Mutating a minibinder against a Hymenobacter STAS/SEC14 domain protein

An arginine on one of the target's helices stood at the center of this site, offering both a positive charge and a long hydrocarbon stem to pack against. The target was a STAS/SEC14 domain-containing protein from Hymenobacter, possibly a single domain of it, and the binder was a 71-residue helical miniprotein. All structures were predicted and all outcomes were computed from their interfaces, so nothing here was measured.

Target sequence: MAIASPLPTDCYPVHDALGQLIATAYYHTQGELLCVVWTGHITNVEVLQVAEAFLQLQALRPIRRLYNDKTTTTGDWAEAMPWLEFEWLPKAIHQGLQAIAYVLSPDISNQLISRRFADRVRPQLPIRLFFDYDKEAALGWLQAQ

Starting binder sequence: MSEDEEFDKYIIKFVQKEIAEYKNGNIDEEELIEKVRKVFSGLPPEEVEEYIELIKNYLERYKKKKKKKKR

The two are predicted to dock like this:
């Protein structure tokens, strides 16, 4: 188990307009870590919702490390990538984000999208992708950042 | 920029198509990997290899699922 607390300090569910759970964010004060676990069918609309919720939470609590877990999701969010790169990322960095561990969906199309996004993020801050079976390695890497 | 967005869309669709060709038996694994390597050839070599790693991981899992269905 990584150095981060095994129990989160707080938990923030995110629902879509229909009331379906699309992500749960687990906040850990130790390490200023947010673990976002996505669920369900995720398109560009849901991505924007969770990304905006991240910024709102970050304005209230320090978040330096993001663990982004896509392992149980479906859907195509490629159209959100420019907004994430040019709007979300600069704001998140300005508010203190320093590293991202990204745990991949098992869907190859989503993995390609994620790799492209990671390539755009990498000049801005440390980001590393992990296969769905490497969650412990992802947390370990993130804690070392 | 808009050029990066067009490249991303093209690349993703290209790889999806070639994976389908592999699954349909029209190309083998070696040919699929070479096509993917070629389409990313404008990128730094270490980035190209990261995409190849994704494809190889997918193919390995795909082959395991096919073996389970045959049994």
């Amino acid at each position: 188990m990584a150095i981060a607390s095994p129990l989160p300090t707080d938990c923030y569910p995110v629902h879509d307009a229909l009331g379906q759970l699309i992500a749960t964010a687990y906040y850990h004060t130790q390490g200023e870590l947010l673990c976002v676990v996505w669920t369900g069918h995720i398109t560009n609309v849901e991505v924007l919702q969770v990304a905006e919720a991240f910024l709102q939470l970050q304005a209230l609590r320090p978040i330096r490390r993001l663990y982004n877990d896509k392992t149980t999701t479906t859907g195509d969010w490629a159209e959100a990538m420019p907004w994430l790169e040019f709007e979300w990322l600069p704001k998140a960095i300005h508010q203190g984000l320093q590293a991202i561990a990204y745990v991949l969906s098992p869907d190859i199309s989503n993995q390609l999208i994620s790799r492209r996004f990671a390539d755009r993020v990498r000049p801005q801050l440390p980001i590393r992708l992990f296969f769905d079976y490497d969650k412990e390695a992802a947390l370990g890497w993130l804690q070392a950042q | 920029m808009s050029e990066d967005e067009e490249f991303d869309k093209y690349i993703i669709k290209f790889v999806q198509k070639e994976i389908a060709e592999y699954k349909n038996g029209n190309i083998d694994e070696e040919e699929l990997i070479e096509k993917v390597r070629k389409v990313f050839s404008g990128l730094p070599p270490e980035e190209v290899e990261e995409y190849i790693e994704l494809i190889k991981n997918y193919l390995e899992r795909y082959k395991k699922k096919k073996k389970k269905k045959k049994r």

That arginine, target Arg116, was approached by binder helices 1 and 3. Helix 1 also lay against target Ile108, Ser109, Leu112 and Ile113, while helix 3 ran from Asp119 and Arg115 to a loop bearing Phe131, Asp132 and Tyr133. Below, residues numbered above 71 belong to the target and all others to the binder. Each mutant was made from, and compared with, the baseline, meaning the best design up to that point.

1. I12F/E50G/N57H ranked far lower than the starting design. No reliable pose emerged, so only the old contacts could be read. Ile12 had packed on target Ile113, Glu50 had formed salt bridges with Arg115 and Arg122, and Asn57 had rested on Phe131 while hydrogen bonding to Tyr133. Any of these changes could have been responsible.

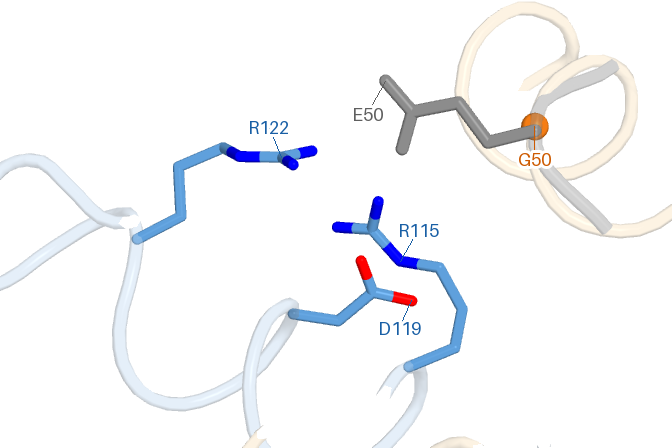
E50G laid onto the baseline pose, with the old side chain gray, the new residue orange, and target Arg115, Asp119 and Arg122 blue. In every panel, a dashed line is a polar contact in that particular model; a bond that most other predictions lack is treated as absent in the text.

2. I12F/E47Q/N57H was predicted to destabilize the complex severely, and its pose was also uncertain. Glu50 was left intact, and glutamine at 47 removed a negative charge near target Asp119, which should have eased repulsion. Suspicion therefore fell on the mutations shared with mutant 1, I12F and N57H.

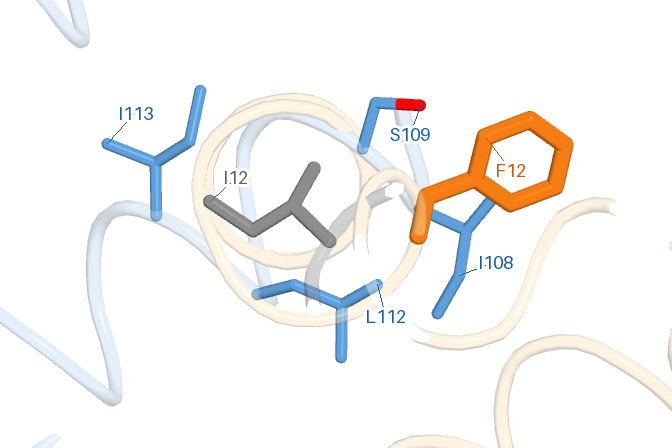
I12F laid onto the baseline pose beside target Ile108, Ser109, Leu112 and Ile113.

3. For D4E/Y51F/N57H, predicted affinity was far lower, with no dependable pose. Asp4 had only grazed target Arg120, whereas Tyr51 had hydrogen bonded to Arg116 and Asp119, which phenylalanine's side chain cannot do. The recurrence of N57H suggested that a rigid imidazole was a poor substitute for the asparagine amide beside Tyr133, although it was never tested alone.

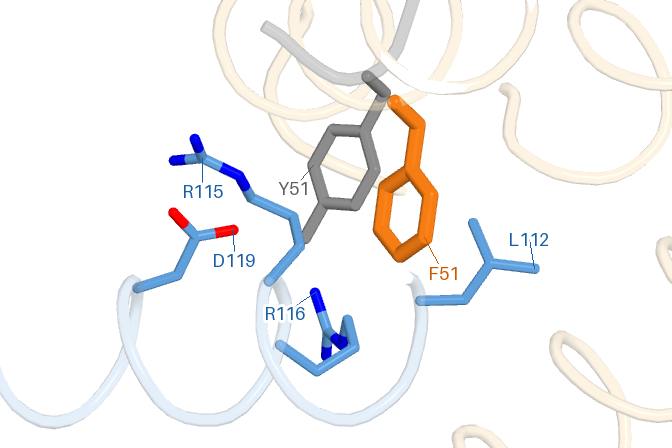
Y51F with target Leu112, Arg115, Arg116 and Asp119.

4. I12V/L54I/N57Y ranked far below the baseline. Val12 still touched target Ile113, but Ile54 lost the packing that leucine had made on Phe131, and Ile55 came off Ile108. Tyr57 gained Gln111 and hydrogen bonded to Asp132 instead of Tyr133. Its extra contacts did not rescue the mutant, perhaps because the nonpolar packing nearby had loosened.

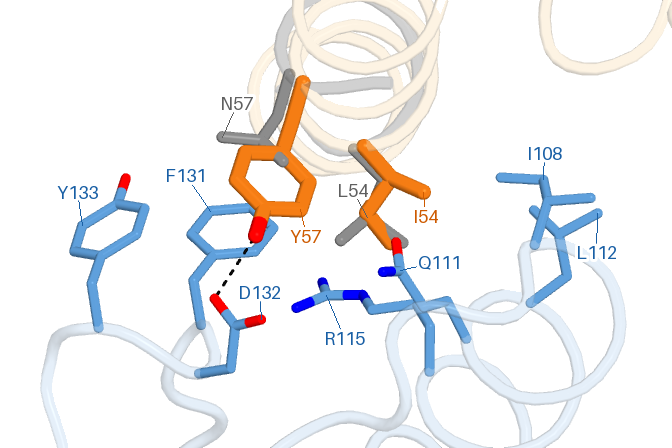
L54I and N57Y among target Gln111, Arg115, Phe131, Asp132 and Tyr133.

5. M1R/L43I/E50P left predicted affinity essentially unchanged, and the baseline was kept. Loop residues 1 and 43 had little or no target contact. Pro50 still packed on target Arg115 but gave up the salt bridges, and Tyr51 lost Arg116. In exchange, neither acid at 47 or 50 now crowded Asp119, and Lys9 paired with Glu79. The Glu50 salt bridges thus looked dispensable.

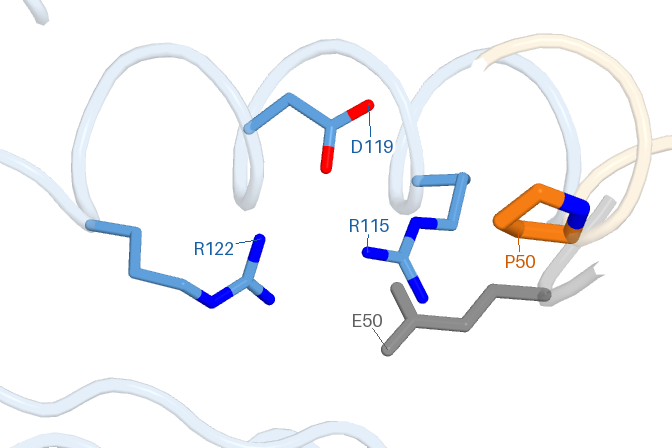
E50P near target Arg115, Asp119 and Arg122.

6. Q16R/I19L/R61G was predicted to destabilize the complex. Arg16 kept the hydrogen bond to target Ser109 without glutamine's packing, and Leu19 stayed on Ile108. Glycine at 61 removed the salt bridge to Asp132 and is also a poor helix former, making it a plausible but unproven cause.

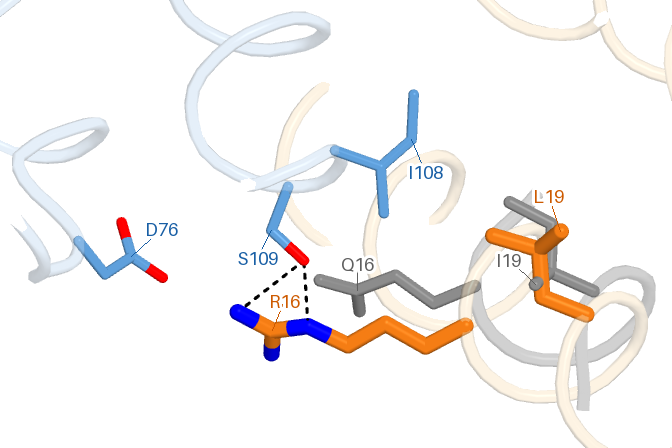
Q16R and I19L with target Asp76, Ile108 and Ser109.

7. Predicted affinity was also lower for Q16R/E53Y/L54I. Tyr53 packed on target Phe131 as glutamate had, and Arg16 again kept only its hydrogen bond to Ser109. As in mutant 4, Ile54 lost Phe131 and Ile55 lost Ile108, while Tyr51 also shed its hydrogen bonds. Isoleucine branches closer to the backbone than leucine, which may have limited its reach toward the aromatic ring.

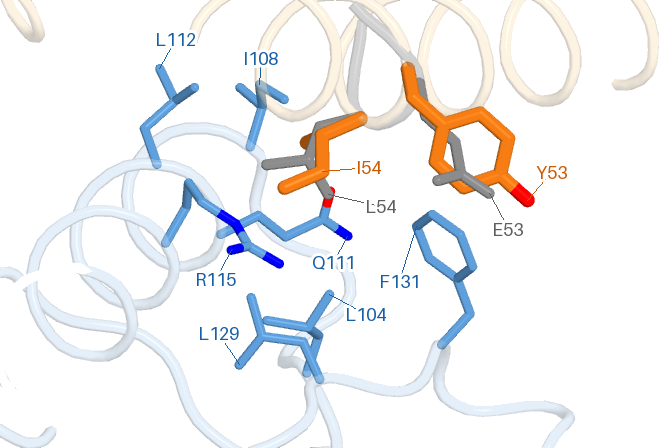
L54I and E53Y near target Gln111, Arg115 and Phe131.

8. E47Y/E50Y/I55V ranked much lower and could not be placed with confidence. It replaced the acids near target Asp119 with bulky rings and shortened the side chain that had touched Ile108. Crowding beside Arg115 was one possibility, but there were no new contacts to check it against.

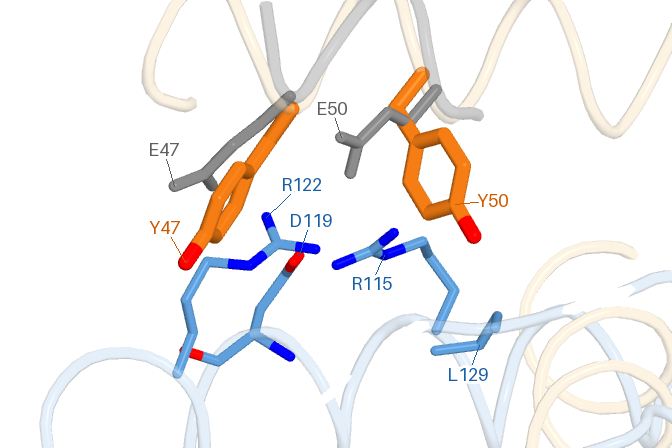
E47Y and E50Y laid onto the baseline pose by target Arg115, Asp119 and Arg122.

9. With I12Q/V15Q/E50V, predicted affinity fell sharply and the pose became unreliable. Ile12 and Val15 had covered target Ile113 and Leu112, and burying polar amides against those hydrocarbon side chains would probably be costly. Val50 also removed the salt bridges, though mutant 5 had tolerated that loss.

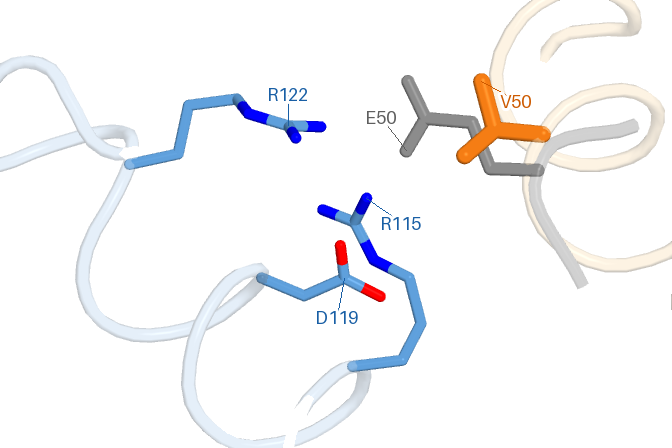
E50V laid onto the baseline pose by target Arg115, Asp119 and Arg122.

10. E47Q/E50G/Y51F was predicted to stabilize the complex and became the new baseline. Gln47 packed on target Asp119 without glutamate's repulsion, and Gly50 only brushed Arg115. Phe51 lost tyrosine's hydrogen bonds but stayed on Arg115 and Arg116 and reached Leu112. Leu54 also gained Leu112 and Lys9 paired with Glu79, though Ile55 slipped from Ile108. Less charge conflict and better nonpolar packing may have acted together. Each of these mutations had appeared earlier alongside N57H, which strengthened the case against that histidine.

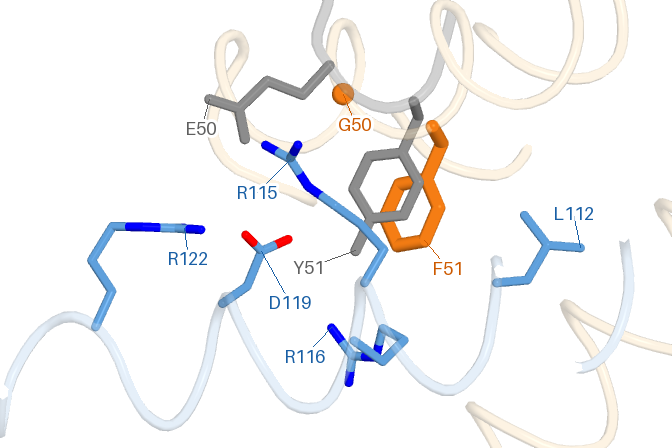
Y51F and E50G with target Leu112, Arg115, Arg116 and Asp119.

11. V15I/G50S/F51V ranked far lower than the new baseline. Ile15 stayed on target Leu112 and Ser50 packed on Arg115, but Val51 lost Leu112 and Arg116, keeping only Arg115. Elsewhere, Ile12 gained Leu112 and Asp8 left Met81. Valine seemed too small to span the surface that an aromatic ring had covered.

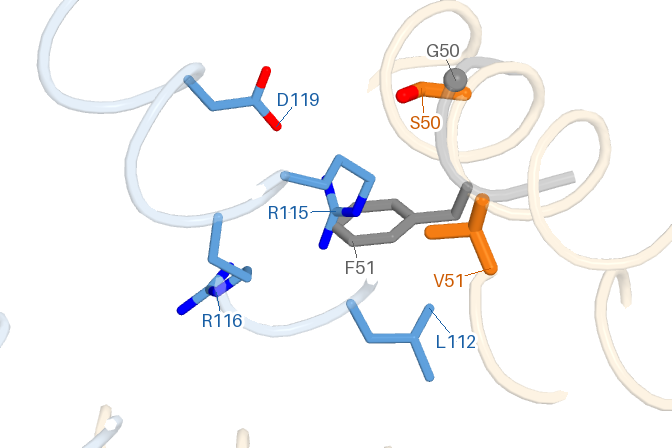
F51V and G50S with target Leu112, Arg115 and Arg116.

12. I12F/F51Y/N57H was predicted to destabilize the complex greatly, leaving no trustworthy pose. Ile12 had been lying on target Ser109 and Ile113, and Asn57 on Phe131 and Tyr133. Tyrosine at 51 had been compatible with a defined pose in the starting design, so I12F and N57H were again the likelier causes.

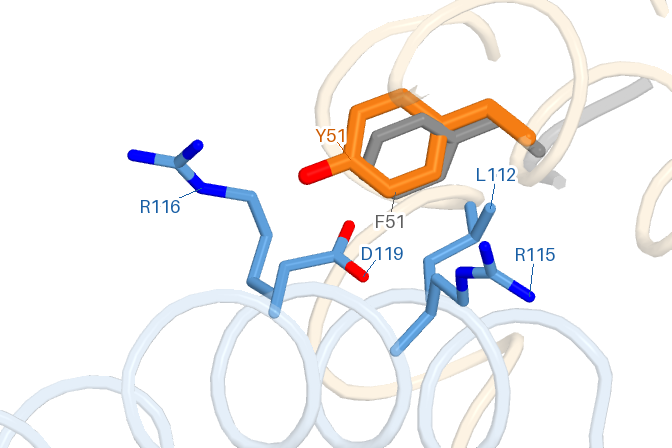
F51Y laid onto the baseline pose by target Leu112, Arg115, Arg116 and Asp119.

13. Q16D/E46D/I55Q had much lower predicted affinity and no clear pose. Gln16 had hydrogen bonded to target Ser109, while Glu46 and Ile55 had only skimmed Arg115 and Ile108. Such light contacts did not explain so large a drop. The charge on Asp16, or disturbed packing within the binder around 55, may have contributed.

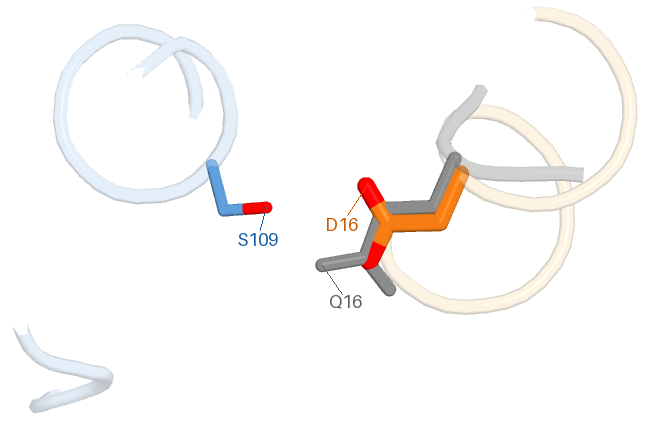
Q16D laid onto the baseline pose next to target Ser109.

14. E46D/L54I/N57A ranked lower than the baseline. Asp46 remained at the fringe of target Arg115. Ile54 lost both Leu112 and Phe131, and Ala57 kept Phe131 but could not hydrogen bond to Tyr133. Every mutant carrying L54I had now lost the contact from 54 to Phe131 and ranked lower, though always with other mutations present.

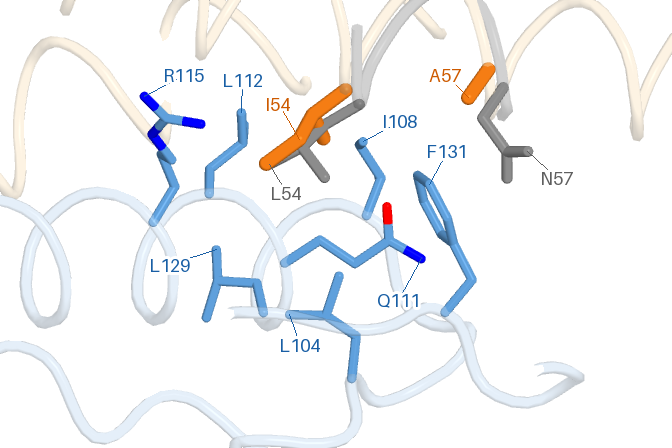
L54I and N57A near target Gln111, Leu112, Arg115 and Phe131.

15. Q16N/L54Q/I55Y ranked about level with the baseline and was not carried forward. The pose shifted. Gln54 left target Leu112 and Arg115 but kept Phe131, hydrogen bonding to Gln111, Asp132 and the Leu104 backbone, while Tyr55, Val15, Val36 and Phe40 gathered on Ile108. These gains apparently offset the loss of contacts from Asn16 to Ser109, Asp8 to Met81 and Lys9 to Glu79.

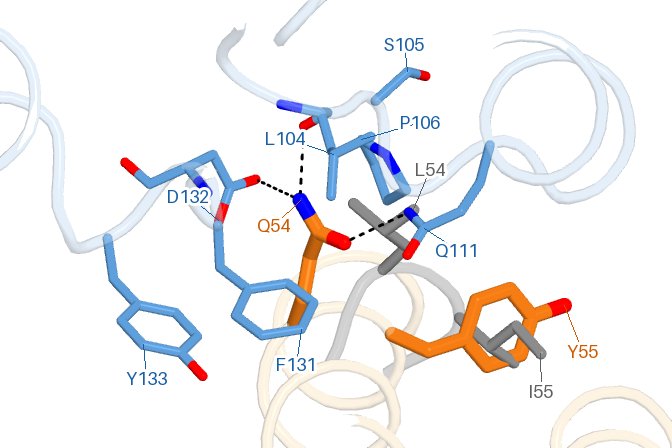
L54Q and I55Y, with the old binder laid onto the new pose, near target Leu104, Gln111, Phe131 and Asp132.

16. K13R/Q16K/F51Y made no appreciable difference to predicted affinity, so the baseline stood. Position 13 had no stable target contact with either residue, and Lys16 lost the hydrogen bond to target Ser109. Tyr51 kept phenylalanine's packing and hydrogen bonded to the Arg116 backbone, while Ile55 regained Ile108. The ring at 51 seemed to matter more than its hydroxyl.

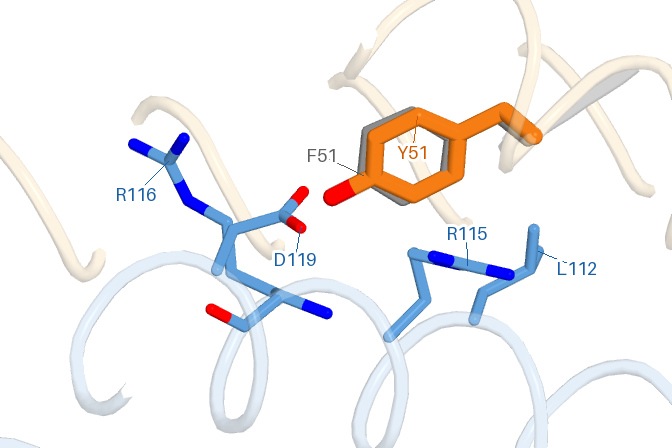
F51Y with target Leu112, Arg115, Arg116 and Asp119.

17. I12F/F14E/F40M raised predicted affinity and was adopted as the baseline. Where isoleucine had touched target Ser109 and Ile113, Phe12 spread over Ala78, Met81, Leu112, Ile113 and the stem of Arg116, a largely nonpolar surface suited to a ring. Gln47 gained a hydrogen bond to Arg116, and Lys9 stopped packing on Glu79. Glu14 and Met40 made no lasting target contact, so Phe12 was the likeliest contributor, although they could have helped through the fold. I12F had previously been tried only together with N57H.

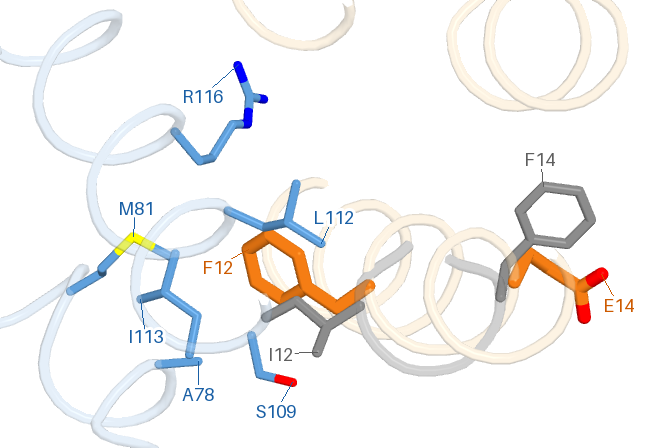
I12F and F14E, with target Ala78, Met81, Leu112, Ile113 and Arg116.

18. D4E/Q16K/R61K ranked far lower, gave no convincing pose and was set aside. Asp4 had packed on target Arg120, Gln16 had hydrogen bonded to Ser109, and Arg61 had paired with Asp132. Since Q16K had been tolerated in mutant 16, the charge-preserving swaps were more suspect. Lysine lacks arginine's flat guanidinium group, and glutamate reaches farther than aspartate, so geometry may have mattered.

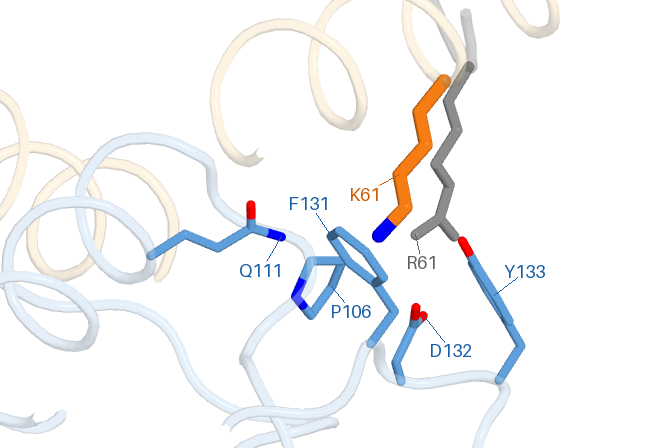
R61K laid onto the baseline pose near target Phe131, Asp132 and Tyr133.

The best design overall was mutant 17, which carried I12F/F14E/F40M/E47Q/E50G/Y51F relative to the start. It ranked far higher than the starting design, and its interface was predicted with confidence.

Final binder sequence: MSEDEEFDKYIFKEVQKEIAEYKNGNIDEEELIEKVRKVMSGLPPEQVEGFIELIKNYLERYKKKKKKKKR

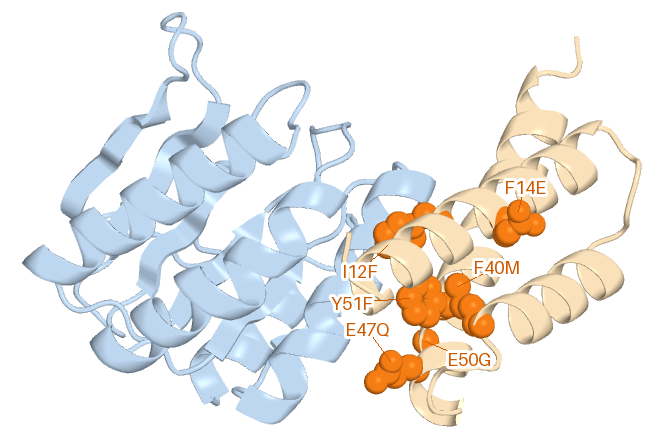
The final complex, with the target pale blue, the binder pale orange and the side chains that differ from the start shown as orange spheres.

The predictions favored a nonpolar center built on two aromatic binder residues: phenylalanine at 12, spanning target Met81, Leu112, Ile113 and Arg116, and phenylalanine or tyrosine at 51, against Leu112, Arg115 and Arg116. Val15 on Leu112, and Ile19 and Tyr58 on Ile108, extended this surface. Position 54 appeared to need a side chain that reached Phe131, as leucine did, or glutamine in a shifted pose.

Around that center, the favored design kept Asp8 paired with target Arg116 and Arg120, Asp4 against Arg120, Asn57 hydrogen bonded to Tyr133, and Arg61 paired with Asp132. Gln16 bonded to Ser109, though that bond could be spared. Near Asp119 the predictions preferred neutral residues, glutamine at 47 and glycine at 50, even at the price of salt bridges.

Since every mutation was tested in combination, the cautions were inferences. The predictions argued most consistently against histidine at 57 and isoleucine at 54. They also disfavored a small side chain at 51, polar residues at 12 and 15, and replacing Asp4 or Arg61, even with the charge preserved.